Fitting a nanobody to the helices and loops of SepF

This site on SepF, a cell division protein from Methanomicrobia, posed a mixed chemical problem: a binder had to cover aromatic and aliphatic groups while accommodating the charges and polar backbone beside them. All structures and outcomes here were computed, with each verdict resting on a predicted interface rather than an experiment.

The target sequence was: MANKGIIGKLFGSKPADGLDDYTEINLEEIEEAQGSGPAETYVRVGELASLGQIPELKREIYNGNIVIADITPIKGDSLTRDRALKDLKQVALDVSGDIAMINDNQVVVTPMSIKIDRTKFTSK

The starting nanobody was: EVQLVESGGGLVQAGGSLRLSCAASGSISSVRYIGWYRQAPGKQRVVVASIFGNRGKGYSNSVKGRFTISRDNAKNTVYLQMNSLKPEDTAVYYCWLLFKDDSSYWGQGTQVTVSS

Predicted complex (target, then binder):
């Protein structure tokens, strides 16, 4: 939700059916007087549909953000997929960060000082 | 185009300190990422300290607590304060700057030698 400042009656009209709305708006009602400002680190989520998007992902890592990329669009093209994963691994190494597939379709890349724990915290 | 010149290296005894400088020929206010790297003889170049675009700082485990990265935009200079130096810190140290327009530059390197 992109609006900031005024908190009109938004709370009275909360999402009707629970919590399906994961758009980055969330309850983004950060009051102007709160003074906390934007977050210093973001988790950026997106699709990786082509090699042309790799530079943008690298910039997020060099900015110090965590990236979660859906690679479904390129999974069927093994040359593109392998090249993309190699490039992502290199940027993780360049900043001493981490990279892992968190499922068949999604890869997480992190900057320095953030490691991906491969042990699921809920073992079912 | 930006040129980077490292300085401040030299020979120092174990336990000593050095401060490396990386002076840029132009403004560093538009830098996205700063890294100090080192390359020991016969080894690959590896990152030891970073300033990310969100101003977060990171250190490799081998230098955390001993090295401090900083920058002075008014002087267009990046620093690496190295304390409690050990012989295994002996290497050529390089700065690398990545700018918001995706251009990047390496310095020429400065030798640090830590004896005994």
């Amino acid at each position: 939700m992109a609006n900031k400042g005024i908190i009109g009656k938004l709370f009275g009209s909360k999402p009707a059916d629970g919590l399906d709305d994961y758009t980055e708006i969330n309850l983004e009602e950060i009051e102007e007087a709160q003074g906390s400002g934007p977050a210093e680190t973001y988790v950026r989520v997106g699709e990786l549909a082509s090699l042309g998007q790799i530079p943008e992902l690298k910039r997020e890592i060099y900015n110090g953000n965590i990236v979660i990329a859906d690679i479904t669009p390129i999974k069927g093209d093994s040359l593109t997929r392998d090249r993309a994963l190699k490039d992502l691994k290199q940027v993780a190494l360049d900043v001493s960060g981490d990279i892992a597939m968190i499922n068949d379709n999604q890869v997480v890349v992190t900057p320095m000082s953030i490691k991906i724990d491969r042990t699921k915290f809920t073992s079912k | 185009e930006v040129q980077l010149v490292e300085s401040g290296g030299g020979l120092v005894q174990a336990g000593g300190s050095l401060r490396l400088s990386c002076a840029a020929s132009g403004s560093i206010s538009s830098v996205r990422y700063i890294g100090w790297y080192r390359q020991a003889p016969g080894k690959q170049r590896v990152v030891v300290a970073s300033i990310f675009g969100n101003r977060g700082k990171g250190y490799s485990n081998s230098v955390k607590g001993r090295f401090t990265i900083s920058r002075d935009n008014a002087k267009n200079t990046v620093y690496l304060q190295m304390n409690s130096l050990k012989p295994e810190d002996t290497a050529v140290y390089y700065c690398w700057l990545l700018f918001k327009d995706d251009s990047s530059y390496w310095g020429q390197g400065t030798q640090v030698t830590v004896s005994s």

Numbering ran sequentially along each chain, without an antibody scheme. Initially, the binder's Arg32, Tyr33, Phe52, Trp96 and Leu98 surrounded Tyr62 on a SepF helix, while its Gly53 and Asn54 hydrogen-bonded to the target backbone. Each mutant was made from, and compared with, the best design so far.

In Arg32→Ile + Phe52→Tyr + Gly56→Ile, the old CDR1 arginine had touched SepF Arg59, Tyr62 and Asn63. In CDR2, the phenylalanine had covered SepF Tyr62, Gly64, Val95, Pro111 and Met112, and the glycine had lacked a lasting partner. The mutant ranked worse. Ile32 kept only SepF Arg59, Tyr52 met SepF Tyr62 and Asn63, and the binder shifted, losing backbone hydrogen bonds that may have mattered.

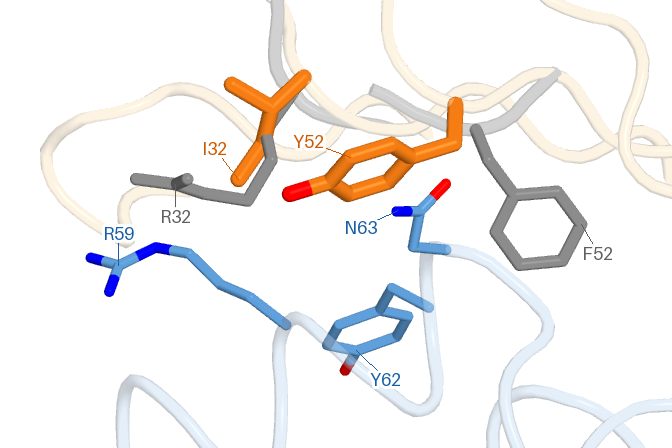
Phe52→Tyr and Arg32→Ile, with the old binder overlaid on the new pose, old side chains gray, new ones orange, and SepF Arg59, Tyr62 and Asn63 blue. Each close-up shows one of several predicted models, with close polar atoms joined by dashes; only those that persist from model to model count as bonds in the text.

Phe52→Tyr + Gly58→Trp + Leu98→Tyr changed the same phenylalanine, a CDR2 glycine that grazed SepF Met112 and Ser113, and a CDR3 leucine on SepF Tyr62. The result was a predicted loss. Trp58 covered SepF Ser96, Met112 and Ser113, and Tyr98 stayed on Tyr62, but Tyr52 retained only SepF Gly64 and Met112. That retreat, with hydrogen bonds lost by binder Asn54, perhaps outweighed the added packing.

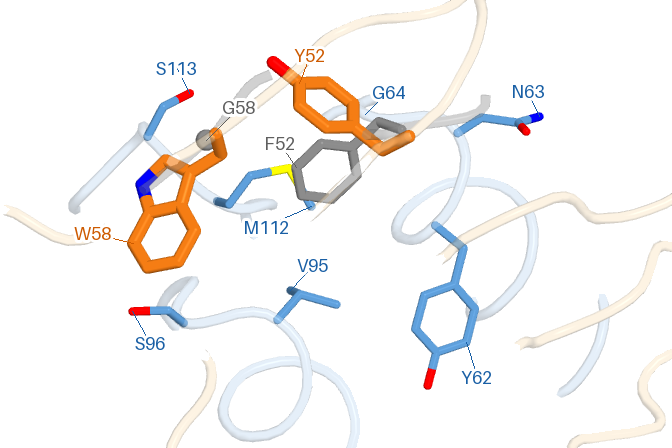
Phe52→Tyr and Gly58→Trp beside SepF Tyr62, Ser96 and Met112.

Arg32→Ile + Gly58→Trp + Leu98→Tyr replaced that glycine and leucine along with the arginine near SepF Arg59. This mutant ranked better, and all three mutations were kept. In a shifted pose, Ile32 lay against SepF Arg59 and Tyr62, Tyr98 reached SepF Lys58, and Trp58 covered its patch and hydrogen-bonded to SepF Ser113. Relief of charge repulsion and broader packing were plausible contributors.

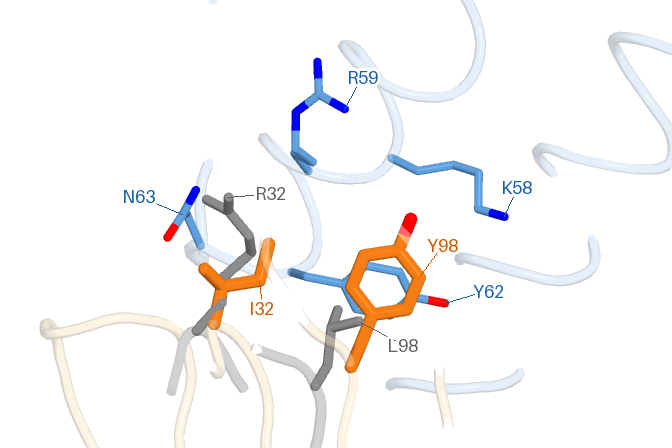
Arg32→Ile and Leu98→Tyr near SepF Lys58, Arg59 and Tyr62.

Lys100→Glu reversed a CDR3 charge that only brushed SepF Arg59. The ranking hardly moved, and lysine stayed. Glutamate remained just as peripheral, probably too loosely placed to profit from the opposite charge.

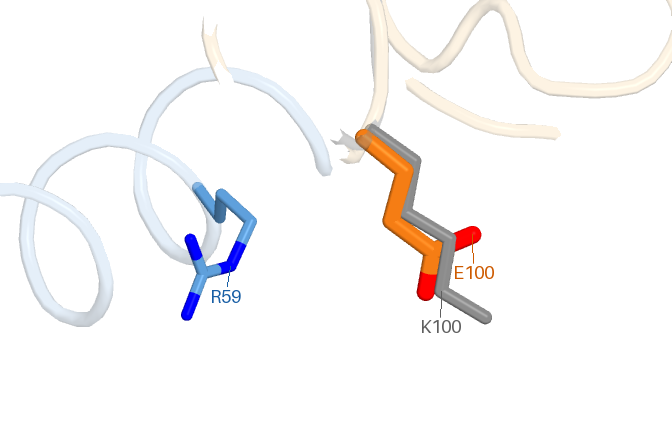
Lys100→Glu with SepF Arg59.

Trp96→Tyr shrank a CDR3 ring resting on SepF Tyr62. It was predicted to be tolerated, without advantage, and was not retained. Tyrosine made the same contact, suggesting that either ring sufficed.

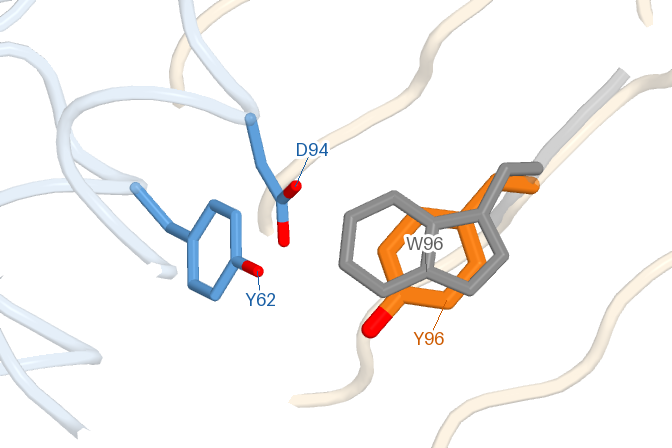
Trp96→Tyr beside SepF Tyr62 and Asp94.

Ile32→Asp + Phe52→Leu + Tyr98→His altered side chains that all leaned on SepF Tyr62. A large predicted loss followed. The binder could not be placed reliably, so thinner hydrophobic cover was only a possible explanation.

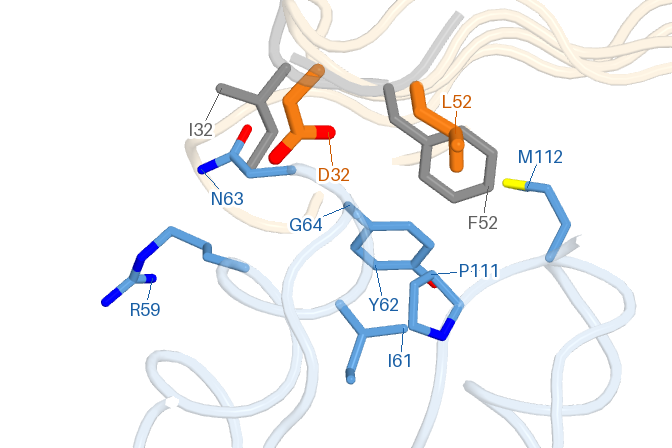
Phe52→Leu and Ile32→Asp with SepF Arg59, Tyr62 and Met112.

Phe52→Leu + Gly53→Pro + Trp58→Thr + Tyr98→Leu exchanged the rings over SepF Lys58, Tyr62 and Met112, and the glycine bonded to Tyr62's backbone. It ranked far worse, leaving no trustworthy contacts. Proline restricts the backbone and lacks an amide hydrogen, but the missing rings could equally have been responsible.

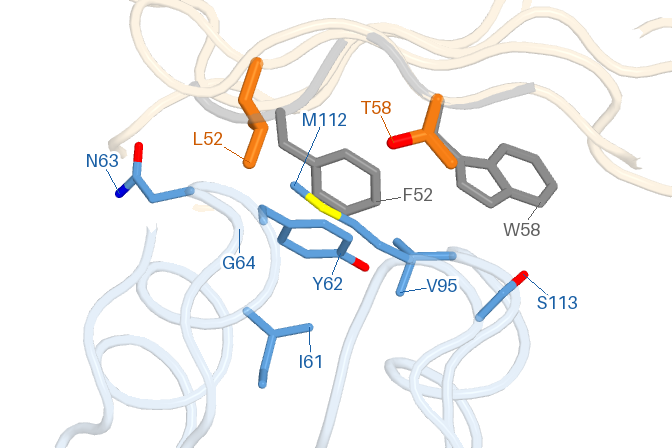
Phe52→Leu and Trp58→Thr overlaid on the earlier pose, near SepF Tyr62, Met112 and Ser113.

Phe52→Tyr + Arg55→Gly + Trp58→Gly + Tyr98→Leu changed those rings again, plus a CDR2 arginine then contacting SepF Glu40, Tyr42 and Asn65. The combination was predicted to be damaging. Tyr52 hydrogen-bonded to the backbone of SepF Met112, but both glycines scarcely reached the target and Leu98 missed SepF Lys58. Lost packing was a likely cause.

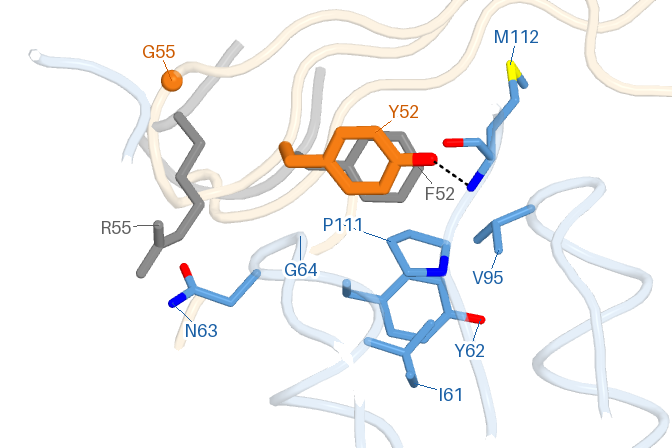
Phe52→Tyr and Arg55→Gly with SepF Tyr62, Pro111 and Met112.

In Phe52→Tyr + Lys57→Leu + Trp96→Arg + Lys100→Glu, both old rings had touched SepF Tyr62, while the lysines had made little or no contact. This was a predicted gain, and all four were carried forward. Arg96 hydrogen-bonded to SepF Tyr62 and formed a salt bridge with SepF Asp94, Tyr52 rested on SepF Gly64 and Met112, and Leu57 and Glu100 stayed peripheral. Binder Asp102 lost its salt bridge to SepF Arg59 and reached Pro55. The arginine's polar contacts offered a likely explanation, although its effect was not isolated.

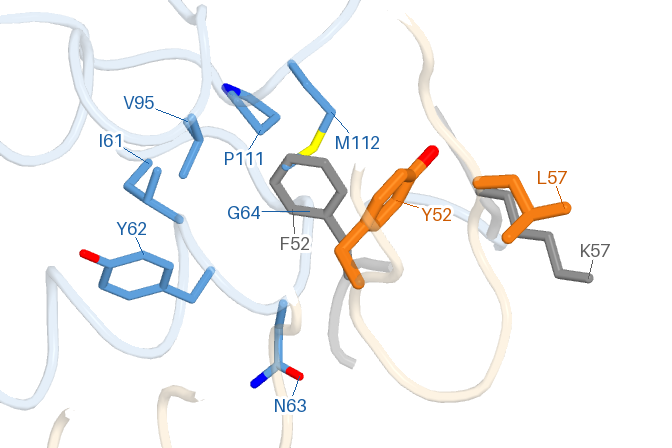
Phe52→Tyr and Lys57→Leu with SepF Tyr62, Gly64 and Met112.

Ile32→Val + Trp58→Lys + Arg96→Trp replaced side chains touching SepF Arg59, the Met112 patch and Asp94, respectively. The mutant ranked worse. Val32 met SepF Tyr62 and Asn63, the new lysine touched only Met112, and Trp96 returned to Tyr62. The missing salt bridge and narrower loop coverage may both have counted.

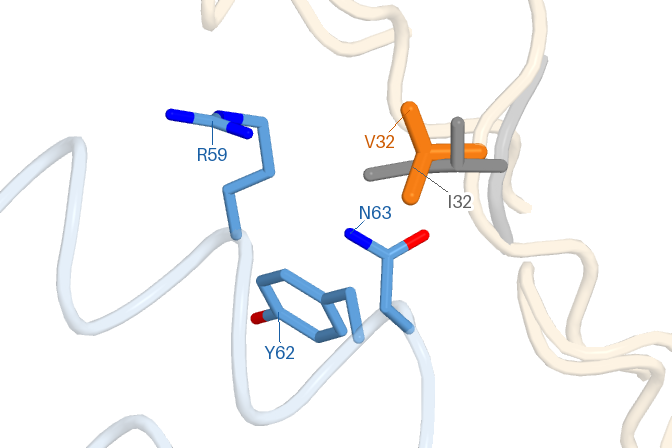
Ile32→Val beside SepF Arg59, Tyr62 and Asn63.

Ser50→Asp + Tyr52→Trp + Gly53→Asn enlarged the ring on SepF Gly64 and Met112 and small CDR2 neighbors that skimmed SepF Met112, Tyr62 and Asn63. It was predicted to be severely damaging. Crowding was conceivable, but no dependable pose emerged to show it.

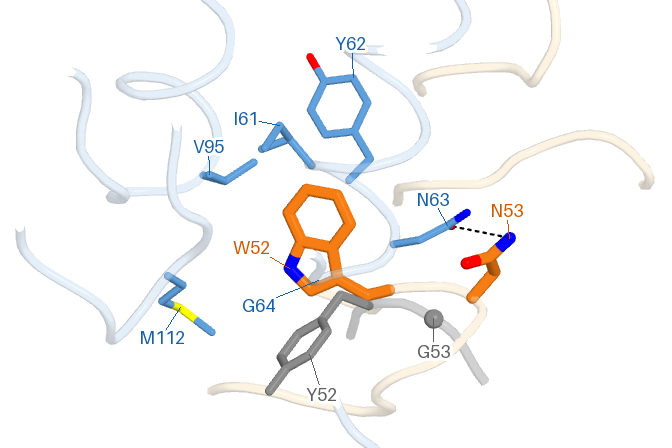
Tyr52→Trp and Gly53→Asn with SepF Tyr62, Gly64 and Met112.

Tyr33→Val + Tyr98→Ile + Glu100→Gln removed a CDR1 ring on SepF Tyr62, Val95 and Met112, a CDR3 ring on SepF Lys58, Arg59 and Tyr62, and an outlying charge. The predicted loss was large and the placement uncertain. Smaller branched side chains perhaps could not replace the flat rings.

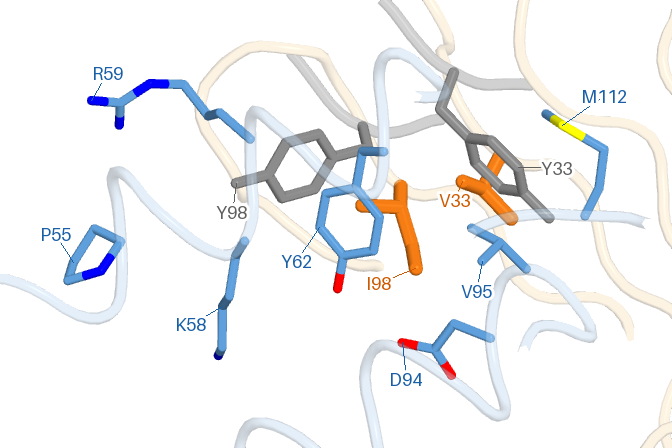
Tyr33→Val and Tyr98→Ile with SepF Lys58, Tyr62 and Val95.

Tyr52→His + Gly53→Met + Arg96→Ile + Tyr98→Leu changed CDR2 beside SepF Gly64 and the CDR3 partners of SepF Asp94 and Tyr62. This mutant ranked far worse. Isoleucine could not form the salt bridge, but without a credible pose the cause remained open.

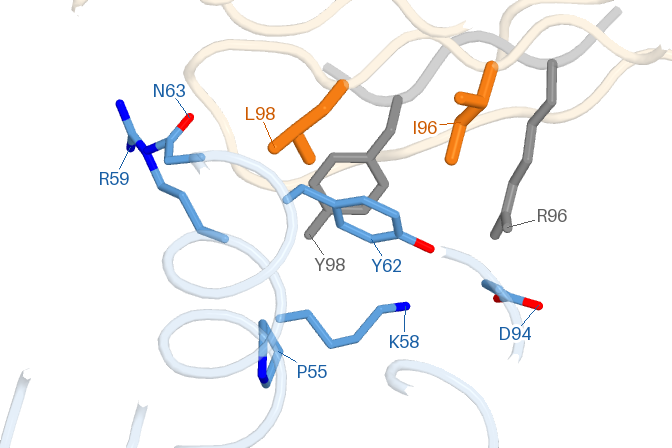
Tyr98→Leu and Arg96→Ile with SepF Lys58, Tyr62 and Asp94.

Tyr33→Asp + Gly53→Tyr + Arg96→Trp altered residues bordering SepF Tyr62, including the partner of Asp94. A large predicted loss resulted. The binder sat differently, with Asp33 salt-bridged to SepF Arg59, Tyr53 grazing that residue and Trp96 on Tyr62. The new charge pair apparently could not compensate for the arrangement it replaced.

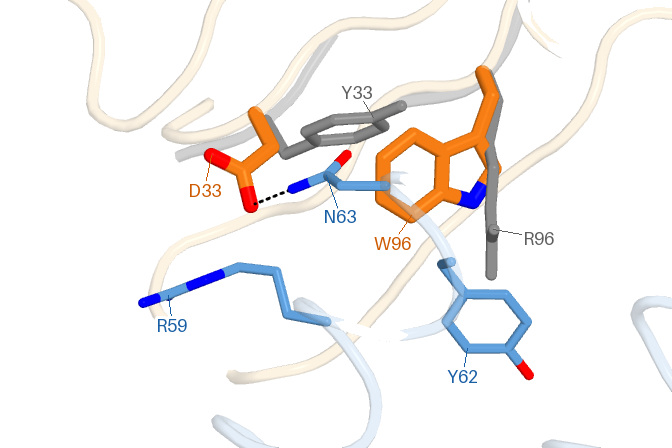
Tyr33→Asp and Arg96→Trp near SepF Arg59, Tyr62 and Asn63, with the old binder overlaid on the new pose.

Trp58→Gly removed just the ring lying across SepF Ser96, Met112 and Ser113. It ranked worse. Glycine hardly reached the loop, and binder Asp102 also lost contacts. This single mutation supported a contribution from tryptophan itself, probably through its broad surface.

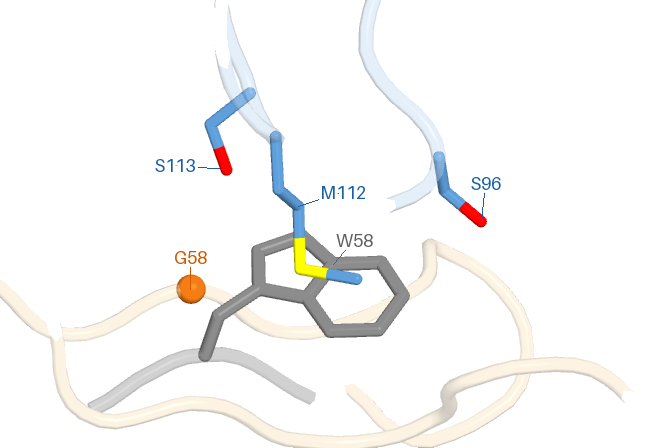
Trp58→Gly beside SepF Ser96, Met112 and Ser113.

Ile32→Tyr + Tyr52→His + Tyr98→His + Glu100→Gln changed the ring on SepF Gly64 and Met112 and the residues around SepF Arg59. The outcome was a predicted loss. Tyr32 added SepF Tyr62, His52 added SepF Asn63 and Gln100's backbone bonded to Arg59, but His98 kept only Tyr62. Binder Asp102 also lost its salt bridge to SepF Lys58, so poorer coverage there may have mattered.

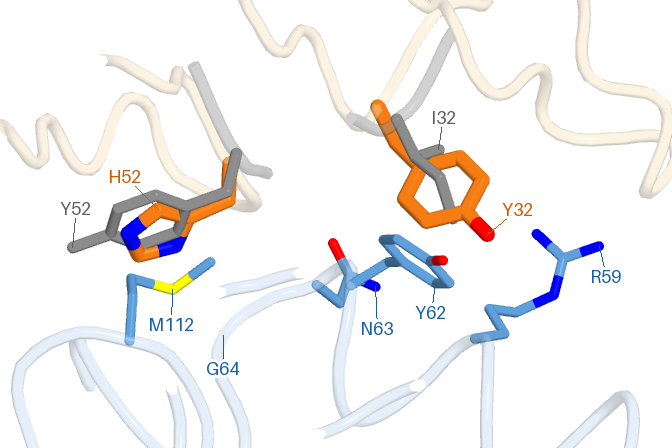
Tyr52→His and Ile32→Tyr near SepF Arg59, Tyr62 and Met112.

Asp102→Met replaced the CDR3 carboxylate that touched SepF Pro55 and paired with Lys58. It was predicted to be damaging. Methionine lay against SepF Pro55, Lys58 and Arg59, suggesting that this basic stretch favored a countercharge over extra nonpolar contact.

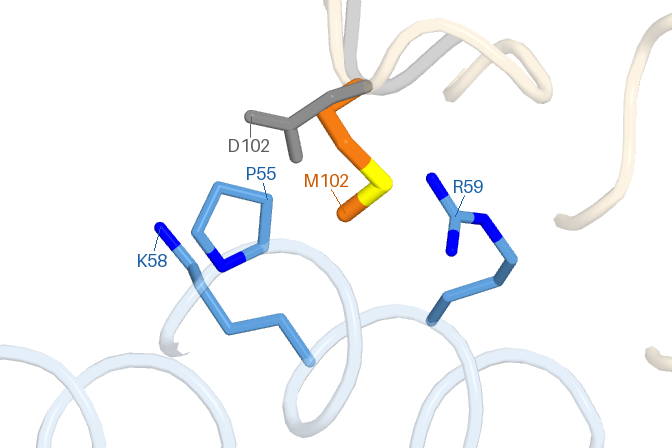
Asp102→Met beside SepF Pro55, Lys58 and Arg59.

Tyr52→Met exchanged the ring on SepF Gly64 and Met112 for a flexible chain. The mutant ranked far worse. Methionine kept those partners and added SepF Val95 and Pro111, while framework Val47 left SepF Val95 and Ser96. The contacts poorly explained so large a loss; a rigid ring may have seated the binder better.

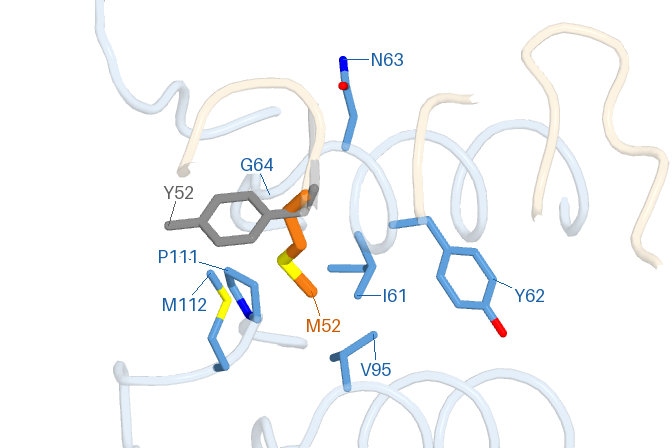
Tyr52→Met among SepF Gly64, Val95, Pro111 and Met112.

Arg55→Gly removed a CDR2 side chain that no longer had a consistent target partner. It was predicted to be advantageous and was kept. Glycine had no lasting partner either, but the pose shifted and Tyr52 gained SepF Tyr62, Val95 and Pro111. Greater backbone freedom may have let the loop settle.

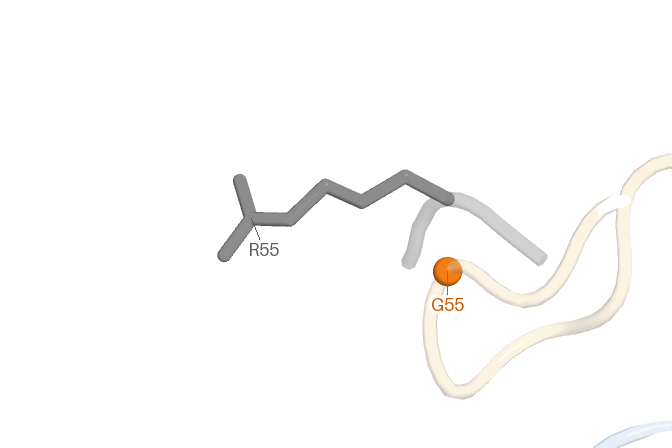
Arg55→Gly, with no SepF residue near enough to draw.

The best design overall carried Arg32→Ile + Phe52→Tyr + Arg55→Gly + Lys57→Leu + Gly58→Trp + Trp96→Arg + Leu98→Tyr + Lys100→Glu. It ranked far better than the start, with a confidently predicted interface.

Its sequence was: EVQLVESGGGLVQAGGSLRLSCAASGSISSVIYIGWYRQAPGKQRVVVASIYGNGGLWYSNSVKGRFTISRDNAKNTVYLQMNSLKPEDTAVYYCRLYFEDDSSYWGQGTQVTVSS

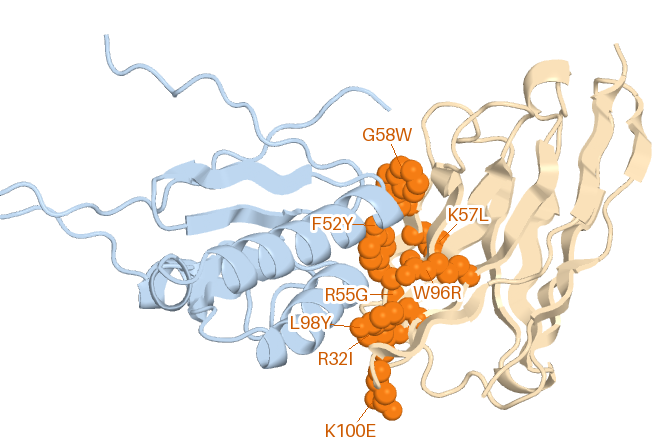
The final complex, with SepF pale blue, the binder pale orange and side chains differing from the start as orange spheres.

The predictions favored enclosing SepF Tyr62 with binder Ile32, Tyr33, Tyr52 and Tyr98, and covering the target's Met112 loop with Trp58. They also favored complementary charges: binder Arg96 against SepF Asp94, and binder Asp102 against SepF Lys58. Single mutations supported the ring at binder position 52, tryptophan at 58, aspartate at 102 and glycine at 55, whereas the other preferences rested on combinations.

The predictions disfavored methionine at binder positions 52 and 102, despite its wider contacts. Only phenylalanine and tyrosine appeared at 52 in the leading designs, and every replacement of binder Gly53 or Tyr33 accompanied a large predicted loss, though always alongside other mutations.